# Antibody substitutions at the interface with CdhR

The target is the HTH-type transcriptional regulator CdhR.

Target sequence: MSPAADEDRLRDLAALRKVRDRIDRDYAQPLDVEALAAGVHMSAGHLSRQFKLVYGEPPYSYLMTRRIERAMALLRRGDVSVTEACFAVGFQSLGTFSTRFSELVGVSPSRYRADPGLGPGVPSWIEKQATRPIRNREAPTEPPA

Starting Fv, with heavy chain (HC) and light chain (LC) each numbered sequentially: VH: EVQLQQSGPELVQPGASVKISCKTSGYNFTDYAMHWVKQSHGKSLEWIGGIYPSPDKISYKQSFKDKATLTVDKSSSTAYMELNSLTSEDSAVYYCATRSILYWGQGTLVTVSA VL: DILLTQSPAILSVSPGERVSFSCRASQSVDIDLHWFQQRINGSPRLLIEYASKSLSGIPSRFSGSGSGTDFTLTINSVESEDIADYYCQQGDGLPLTFGSGTKLEIK

Predicted starting complex, target first:
């Protein structure tokens, strides 16, 4: 194995982890994939390809999944409206929110809000993708409980 | 225990501005939107807009975009609505409401004297 | 804007009667339709959310039904304390909108 190739690979993985961590932290804020890529010295196209290779989906798709997961949790609480959850997780349009929610969850946000037992809980594939640890030496383990 | 206490009634002249306050207690102010609603005498309720403290999103009904300005003071858990360039058509009771429009303030009567 | 049409404008009934309030939306709002009560000199009070889900503390005589464009609020057996205006409100689209209201009177 080449020490230079190992260093380049570790540098790339660290950059991708920084992007993931920023999305996880700031999912409710307007995030721009080009700005994310610039922040780690990558083109948007290169970031998207590498992020998908490592995390299973492009950064924008990952962002939408995080937003929908959080919206499900908010709607299960029962003390916020669909409109309130939509904006709390960073969507700018109720129409887009409703479409993405229905695609990922299988029921409309309004029906999920009215009867949380009607739809699934947080789908395990969404939960696993969002929390899947990186198995390299730079990756932290999941936090306890 | 959730309480929304609005500022008192206003009697103002045409062309003036008024700023209505809505002081809240009994819940986490930054977790929930604040909505503002107009009710003209003997008329239905009309949504003016909502301010969503996280991520600081504001949405207005189009007819109120040039009339109302919504702000919050997170440190005092208080929401505000300023109405400008008042006319007699702005005479109404104005409500604040939060937590899925579940909790309402007592209303603030604004009277614009001719 | 989504128009909510309430009918009739006034309901006048005797105590103990069953009464129904109608709300029709100009386009589908799915189940994102909510019912409020407003007594004279009072603030609006949320009774039913998401078409049929009663809020905690609301008397069981109040119920809601419907989806899409046609919605109904029902009071099984009207009591004198139910004298109020009743409004529907949709949350499916911005701006949020209210119906014109139905006034309940007791004979």
């Amino acid at each position: 194995m080449s020490p230079a190739a190992d260093e380049d690979r570790l540098r790339d993985l660290a950059a991708l982890r920084k992007v993931r961590d920023r999305i996880d932290r700031d999912y409710a804020q307007p995030l721009d994939v080009e700005a994310l890529a610039a922040g780690v010295h990558m083109s948007a196209g290169h970031l998207s390809r590498q992020f998908k290779l490592v995390y299973g989906e492009p950064p924008y798709s990952y962002l939408m999944t995080r937003r929908i997961e959080r919206a499900m949790a908010l709607l299960r609480r029962g003390d916020v409206s669909v409109t309130e959850a939509c904006f709390a997780v960073g969507f700018q349009s109720l129409g887009t929110f409703s479409t993405r929610f229905s695609e990922l969850v299988g029921v409309s946000p309004s029906r999920y809000r009215a009867d949380p037992g009607l739809g699934p809980g947080v789908p395990s594939w969404i939960e696993k993708q969002a929390t899947r640890p990186i198995r390299n030496r730079e990756a932290p383990t999941e936090p306890p409980a | 225990e959730v309480q929304l206490q609005q500022s008192g009634p206003e009697l103002v002249q045409p062309g003036a501005s008024v700023k209505i306050s809505c002081k809240t207690s009994g819940y986490n102010f930054t977790d929930y939107a604040m909505h503002w609603v107009k009710q003209s005498h003997g008329k239905s309720l009309e949504w003016i807009g909502g301010i969503y403290p996280s991520p600081d999103k504001i949405s207005y009904k189009q007819s109120f975009k040039d009339k109302a300005t919504l702000t919050v003071d997170k440190s005092s858990s208080t929401a505000y609505m300023e109405l400008n360039s008042l006319t007699s058509e702005d005479s109404a009771v104005y409500y604040c409401a939060t937590r899925s429009i579940l909790y309402w303030g007592q209303g603030t009567l604004v009277t614009v004297s001719a | 804007d989504i128009l909510l049409t309430q009918s009739p404008a006034i309901l006048s009934v005797s105590p103990g009667e069953r009464v129904s309030f109608s709300c029709r939306a100009s386009q589908s709002v799915d189940i994102d339709l909510h019912w409020f009560q407003q007594r004279i000199n009072g603030s609006p009070r949320l009774l039913i959310e998401y078409a049929s889900k009663s809020l905690s503390g609301i008397p069981s005589r109040f119920s809601g039904s419907g989806s899409g464009t046609d919605f109904t609020l029902t009071i099984n057996s009207v009591e004198s304390e139910d004298i109020a205006d009743y409004y529907c409100q949709q949350g499916d689209g911005l701006p949020l909108t209210f119906g014109s209201g139905t006034k309940l009177e007791i004979k």

All structures and effects described here are computed, not measured, and come from comparing predicted interfaces.

## Trial 1: HC Y32D + LC L96R

This pair is predicted to bind far more weakly than the starting design, which remains the template. HC Y32, in CDR-H1, hydrogen-bonds to target R77 and D79 and rests against D79 and V80. LC L96, in CDR-L3, only grazes target T83. The variant cannot be placed reliably, so its contacts are unknown. Aspartate may be repelled by target D79, or arginine may fit poorly near T83.

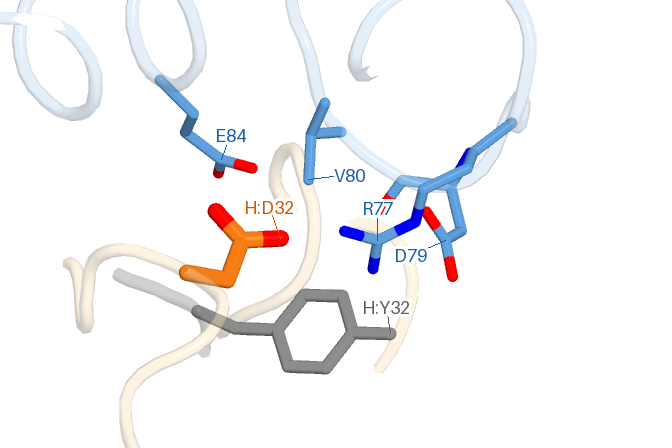
HC Y32D overlaid on the template's pose near target R77, D79, V80 and E84, with the old side chain gray, the new one orange and target residues blue. Each close-up shows one of several predicted models, with close polar atoms joined by dashes; the text goes by what most predictions agree on, which may be fewer bonds.

## Trial 2: HC S100Q

With HC S100Q, predicted affinity falls sharply, and the template is kept. In CDR-H3, the serine lies against target S81 and hydrogen-bonds to the backbone of D79 and S81, while its own backbone bonds to target E84. Glutamine leaves no dependable pose. It can also form hydrogen bonds, but is probably too long for such a close approach to the target's main chain.

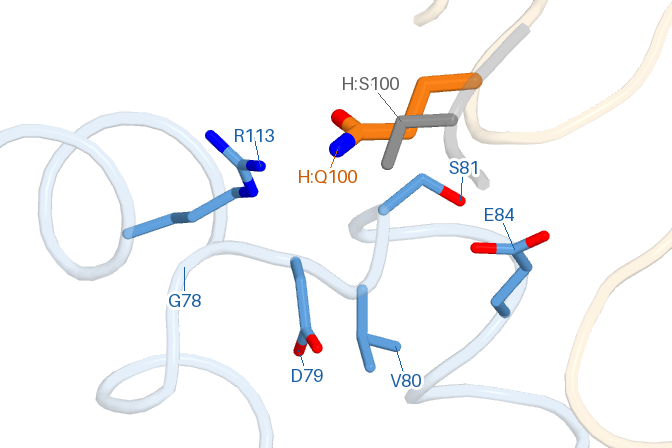
HC S100Q beside target D79, V80, S81 and E84.

## Trial 3: HC A33Y + LC L96F

The double substitution is much less likely to bind, by the model, and is dropped. HC A33, in CDR-H1, sits against target E84, and LC L96 is at the edge of target T83. With both replaced, the binding mode is uncertain. Either aromatic ring could crowd this helix of the target.

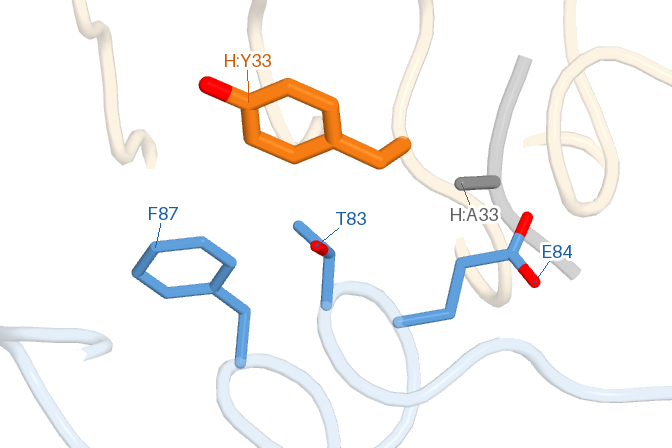
HC A33Y with target T83, E84 and F87.

## Trial 4: HC S54W + LC Y50D

These substitutions are predicted to impair binding severely, so the template stands. HC S54, in CDR-H2, just brushes target F87 and A88. LC Y50, in CDR-L2, hydrogen-bonds to the backbone of target V82 and nestles among V82, S110, R113 and A114. No reliable complex emerges for the variant. Aspartate could hardly replace the ring's broad contact, although the bulky tryptophan may also be responsible.

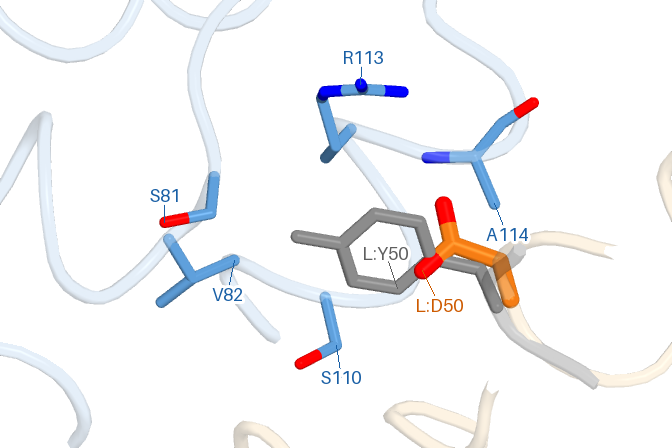
LC Y50D overlaid on the template's pose among target V82, S110, R113 and A114.

## Trial 5: LC L94K

Predicted affinity falls steeply with LC L94K, which is not retained. The CDR-L3 leucine makes a hydrophobic contact with target F87, whereas the lysine variant has no well-defined pose. A charged, flexible side chain is probably a poor partner for that nonpolar ring.

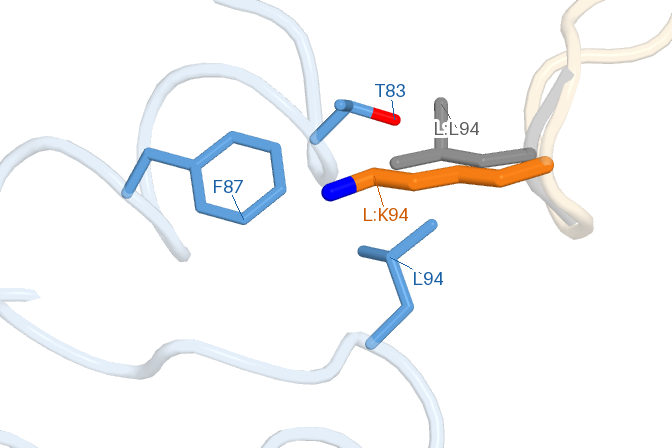
LC L94K overlaid on the template's pose near target T83 and F87.

## Trial 6: HC A33L + HC K57I

This variant is predicted to bind more tightly and becomes the template. Where HC A33 touches only target E84, leucine also reaches F87. In CDR-H2, HC I57 keeps the lysine's contact with target F87 but gives up its hydrogen bond to target Q92. The bond from HC H35 to target E84 also disappears. More hydrophobic surface around F87 plausibly outweighs these losses, though neither substitution can be credited separately.

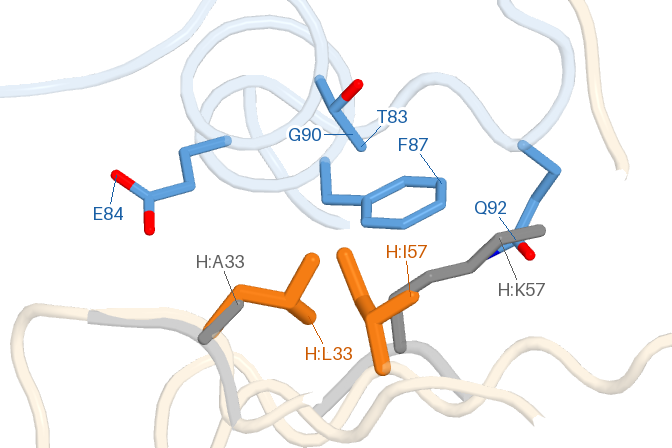
HC A33L + HC K57I near target E84, F87 and Q92, with the old binder overlaid on the new pose.

## Trial 7: HC D31H + HC Y52N

The pair is predicted to bind more weakly, leaving the template unchanged. In CDR-H1, HC D31 has no stable partner, while histidine reaches target E138. In CDR-H2, HC Y52 covers target E84, F87 and A88, and asparagine trades this for a hydrogen bond to the F87 backbone. HC I57 also gains contact with target G90. The new contacts apparently fail to make up for the missing ring, although the histidine could itself be unfavorable.

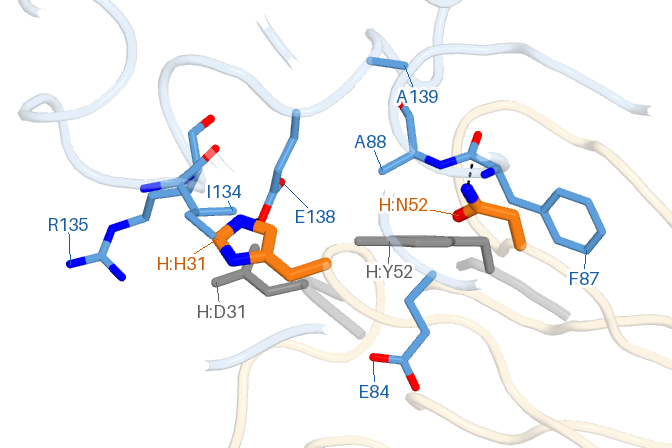
HC Y52N + HC D31H with target E84, F87, A88 and E138.

## Trial 8: LC E49Q

LC E49Q is predicted to impair binding and is set aside. This framework glutamate forms a salt bridge with target R113, which glutamine hardly contacts. Because the two side chains are similar in size, the lost charge is the likely cause. It may matter all the more because the positive LC K53 also lies near target R113.

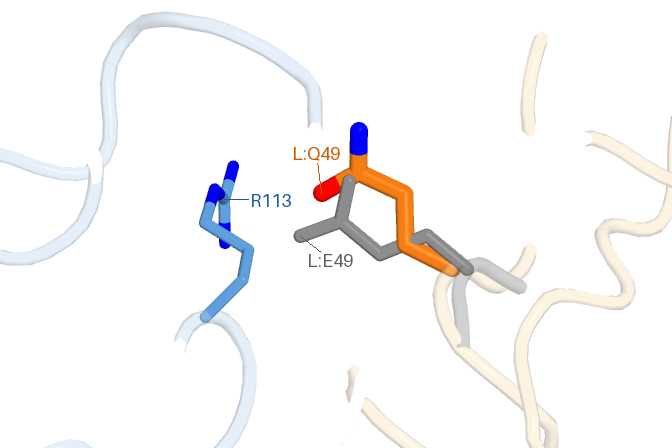
LC E49Q facing target R113.

## Trial 9: HC Y32I

Predicted affinity rises with HC Y32I, and it joins the template. The tyrosine hydrogen-bonds to target D79 and leans on D79 and V80, whereas isoleucine only skims target E84. Next door, HC L33 gains contact with target T83. The smaller residue may let its neighbor settle better, but the contacts alone do not clearly explain the gain.

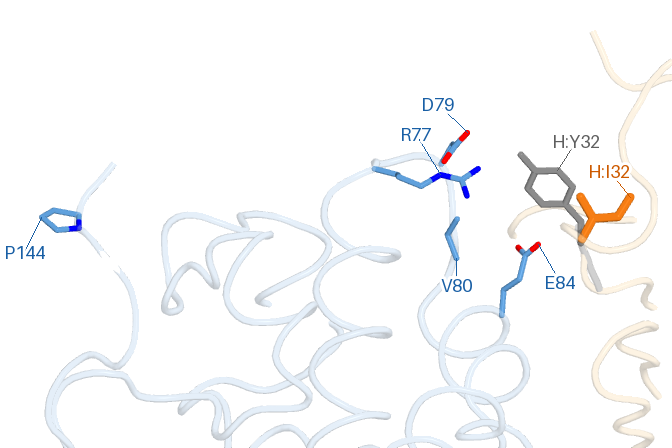
HC Y32I near target R77, D79, V80 and E84.

## Trial 10: HC L33I

The isoleucine variant is less likely to bind, by the model, so leucine stays. HC L33 touches target T83, E84 and F87, and its backbone hydrogen-bonds to E84. Isoleucine keeps the nonpolar contacts with E84 and F87 but loses T83 and the hydrogen bond. HC P55 also loses contact with target A28. Since the two residues are isomers, shape seems decisive: branching next to the backbone may fit less well here.

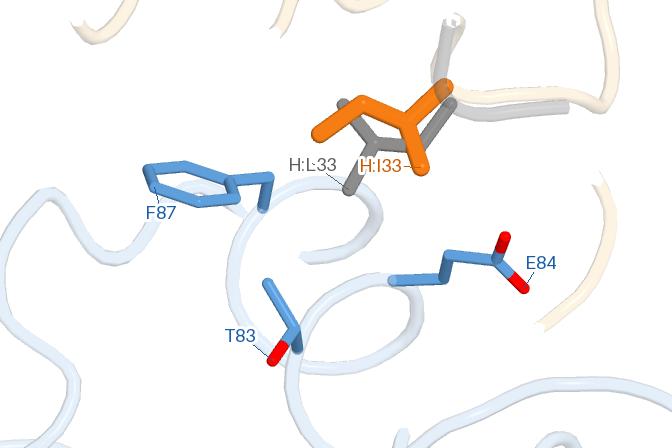
HC L33I against target T83, E84 and F87.

## Trial 11: HC Y52F + LC I31V

Together these substitutions are predicted to improve binding, and both enter the template. HC F52 keeps the tyrosine's contacts with target E84 and F87 but not A88. In CDR-L1, LC V31 touches target S110 and R111 just as isoleucine does. Elsewhere, LC D30 loses a hydrogen bond to target S110, and HC R99 comes near the like-charged target R77. These changes do not account for the gain. The hydroxyl at HC 52 appears dispensable, but either substitution could supply the benefit.

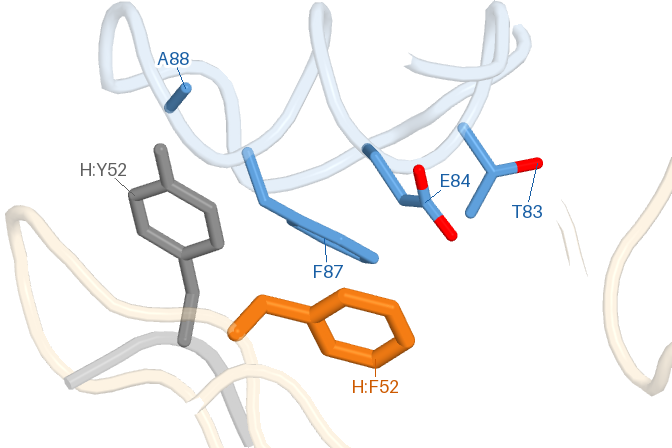
HC Y52F beside target E84, F87 and A88.

## Trial 12: HC I32Y + LC D32N

Predicted affinity falls with this combination, and the template holds. HC I32 has no persistent contact, while the restored tyrosine hydrogen-bonds to target R77 and D79 and touches E84. In CDR-L1, LC N32 meets target S110 as the aspartate does. The pose shifts: HC L33 and HC S100 gain hydrogen bonds to target E84, and HC R99 moves away from target R77 and stops resting against D79.

As in trial 9, tyrosine's hydrogen bonding does not translate into a better prediction. Removing the LC charge near the target's arginines may also contribute.

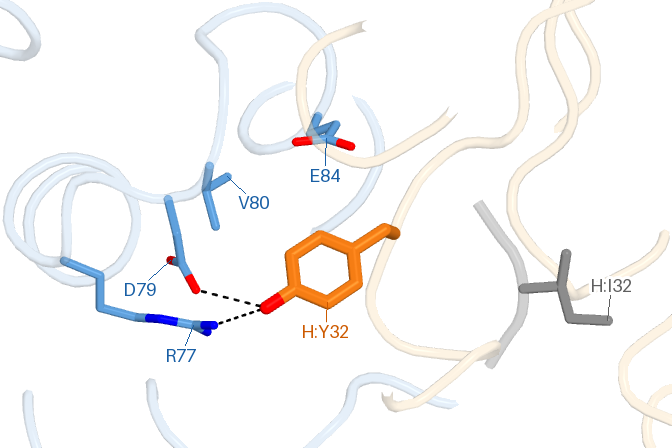
HC I32Y near target R77, D79 and E84, with the old binder overlaid on the new pose.

## Trial 13: LC D92N + LC L96E

This CDR-L3 pair is predicted to bind more weakly and is not carried forward. Before and after, LC 92 only brushes target L94, and LC 96 only brushes target T83. The HC L33 backbone gains a hydrogen bond to target E84, HC P55 meets target F87, and HC R99 moves away from target R77. Nothing in these contacts explains the decline, though placing a charge at LC 96 could be costly.

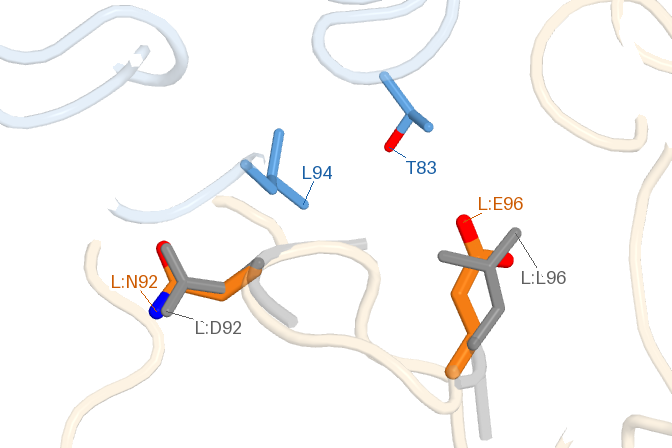
LC L96E + LC D92N with target T83 and L94.

## Trial 14: HC S100Y + LC Y50W

A large fall in predicted affinity follows these substitutions, and the template is retained. HC S100 hydrogen-bonds to the target S81 backbone and, through its own backbone, to target E84. LC Y50 bonds to the target V82 backbone and fits against V82, S110, R113 and A114. The variant's placement is unreliable. Tyrosine probably overfills the serine's site, consistent with trial 2, and tryptophan lacks the hydroxyl of LC Y50.

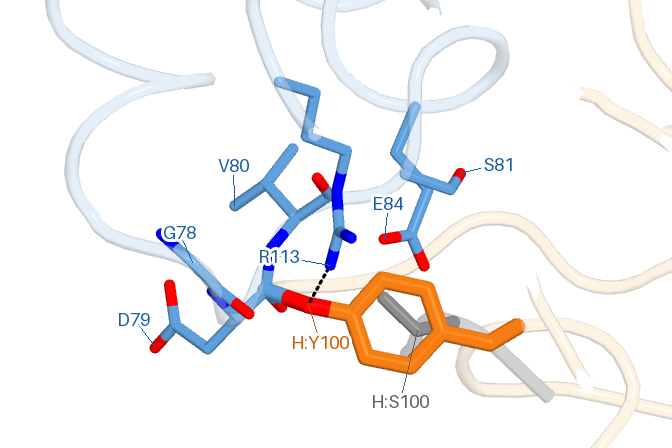
HC S100Y beside target D79, S81 and E84.

## Trial 15: HC S100E + LC G91T

This variant is far less likely to bind, by the model, so the template stays. The substitutions affect HC S100, bonded to target S81 and E84, and LC G91 in CDR-L3, whose backbone hydrogen-bonds to target T83. The prediction settles on no trustworthy pose. Glutamate would bring bulk and negative charge near target D79 and E84, while threonine might disturb the glycine's close approach.

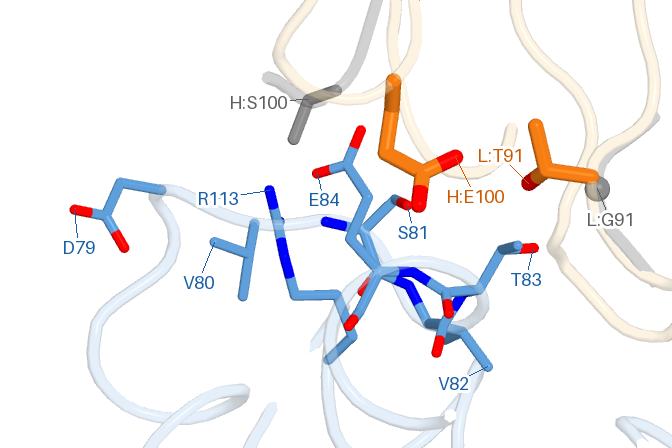
HC S100E + LC G91T overlaid on the template's pose near target D79, S81, T83 and E84.

## The final design

The best design is the template from trial 11, carrying HC Y32I + HC A33L + HC Y52F + HC K57I + LC I31V. It is predicted to bind far more tightly than the starting Fv, although its modelled interface is only moderately certain.

Final sequence: VH: EVQLQQSGPELVQPGASVKISCKTSGYNFTDILMHWVKQSHGKSLEWIGGIFPSPDIISYKQSFKDKATLTVDKSSSTAYMELNSLTSEDSAVYYCATRSILYWGQGTLVTVSA VL: DILLTQSPAILSVSPGERVSFSCRASQSVDVDLHWFQQRINGSPRLLIEYASKSLSGIPSRFSGSGSGTDFTLTINSVESEDIADYYCQQGDGLPLTFGSGTKLEIK

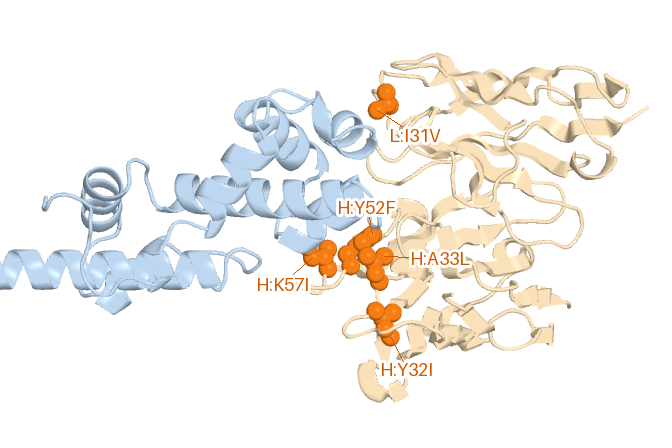
The final complex, with the target pale blue, the binder pale orange and side chains that differ from the start as orange spheres.

## What CdhR wants from a binder

Around the target helix bearing E84 and F87, the predictions favor well-fitted hydrophobic side chains: leucine at HC 33 and LC 94, phenylalanine at HC 52 and isoleucine at HC 57. They also prefer isoleucine to tyrosine at HC 32, despite its minimal contact. The support for HC F52, HC I57 and LC V31 comes only from paired substitutions.

Along target S81 to E84, the predictions favor keeping the small HC S100 and LC G91, with LC Y50 bonded to the V82 backbone. In the final model, HC H35 again hydrogen-bonds to target E84. Opposite charges complete the interface: HC R99 pairs with target D79, LC D30 with target R111, and LC E49 with target R113.

Single substitutions argue against lengthening HC S100, putting lysine at LC 94, neutralizing LC E49 or using isoleucine at HC 33. Paired ones suggest caution about replacing LC Y50, LC G91 or LC L96, or removing the ring at HC 52. Overall, the predictions favor close nonpolar fit and preserved salt bridges over simply adding hydrogen bonds.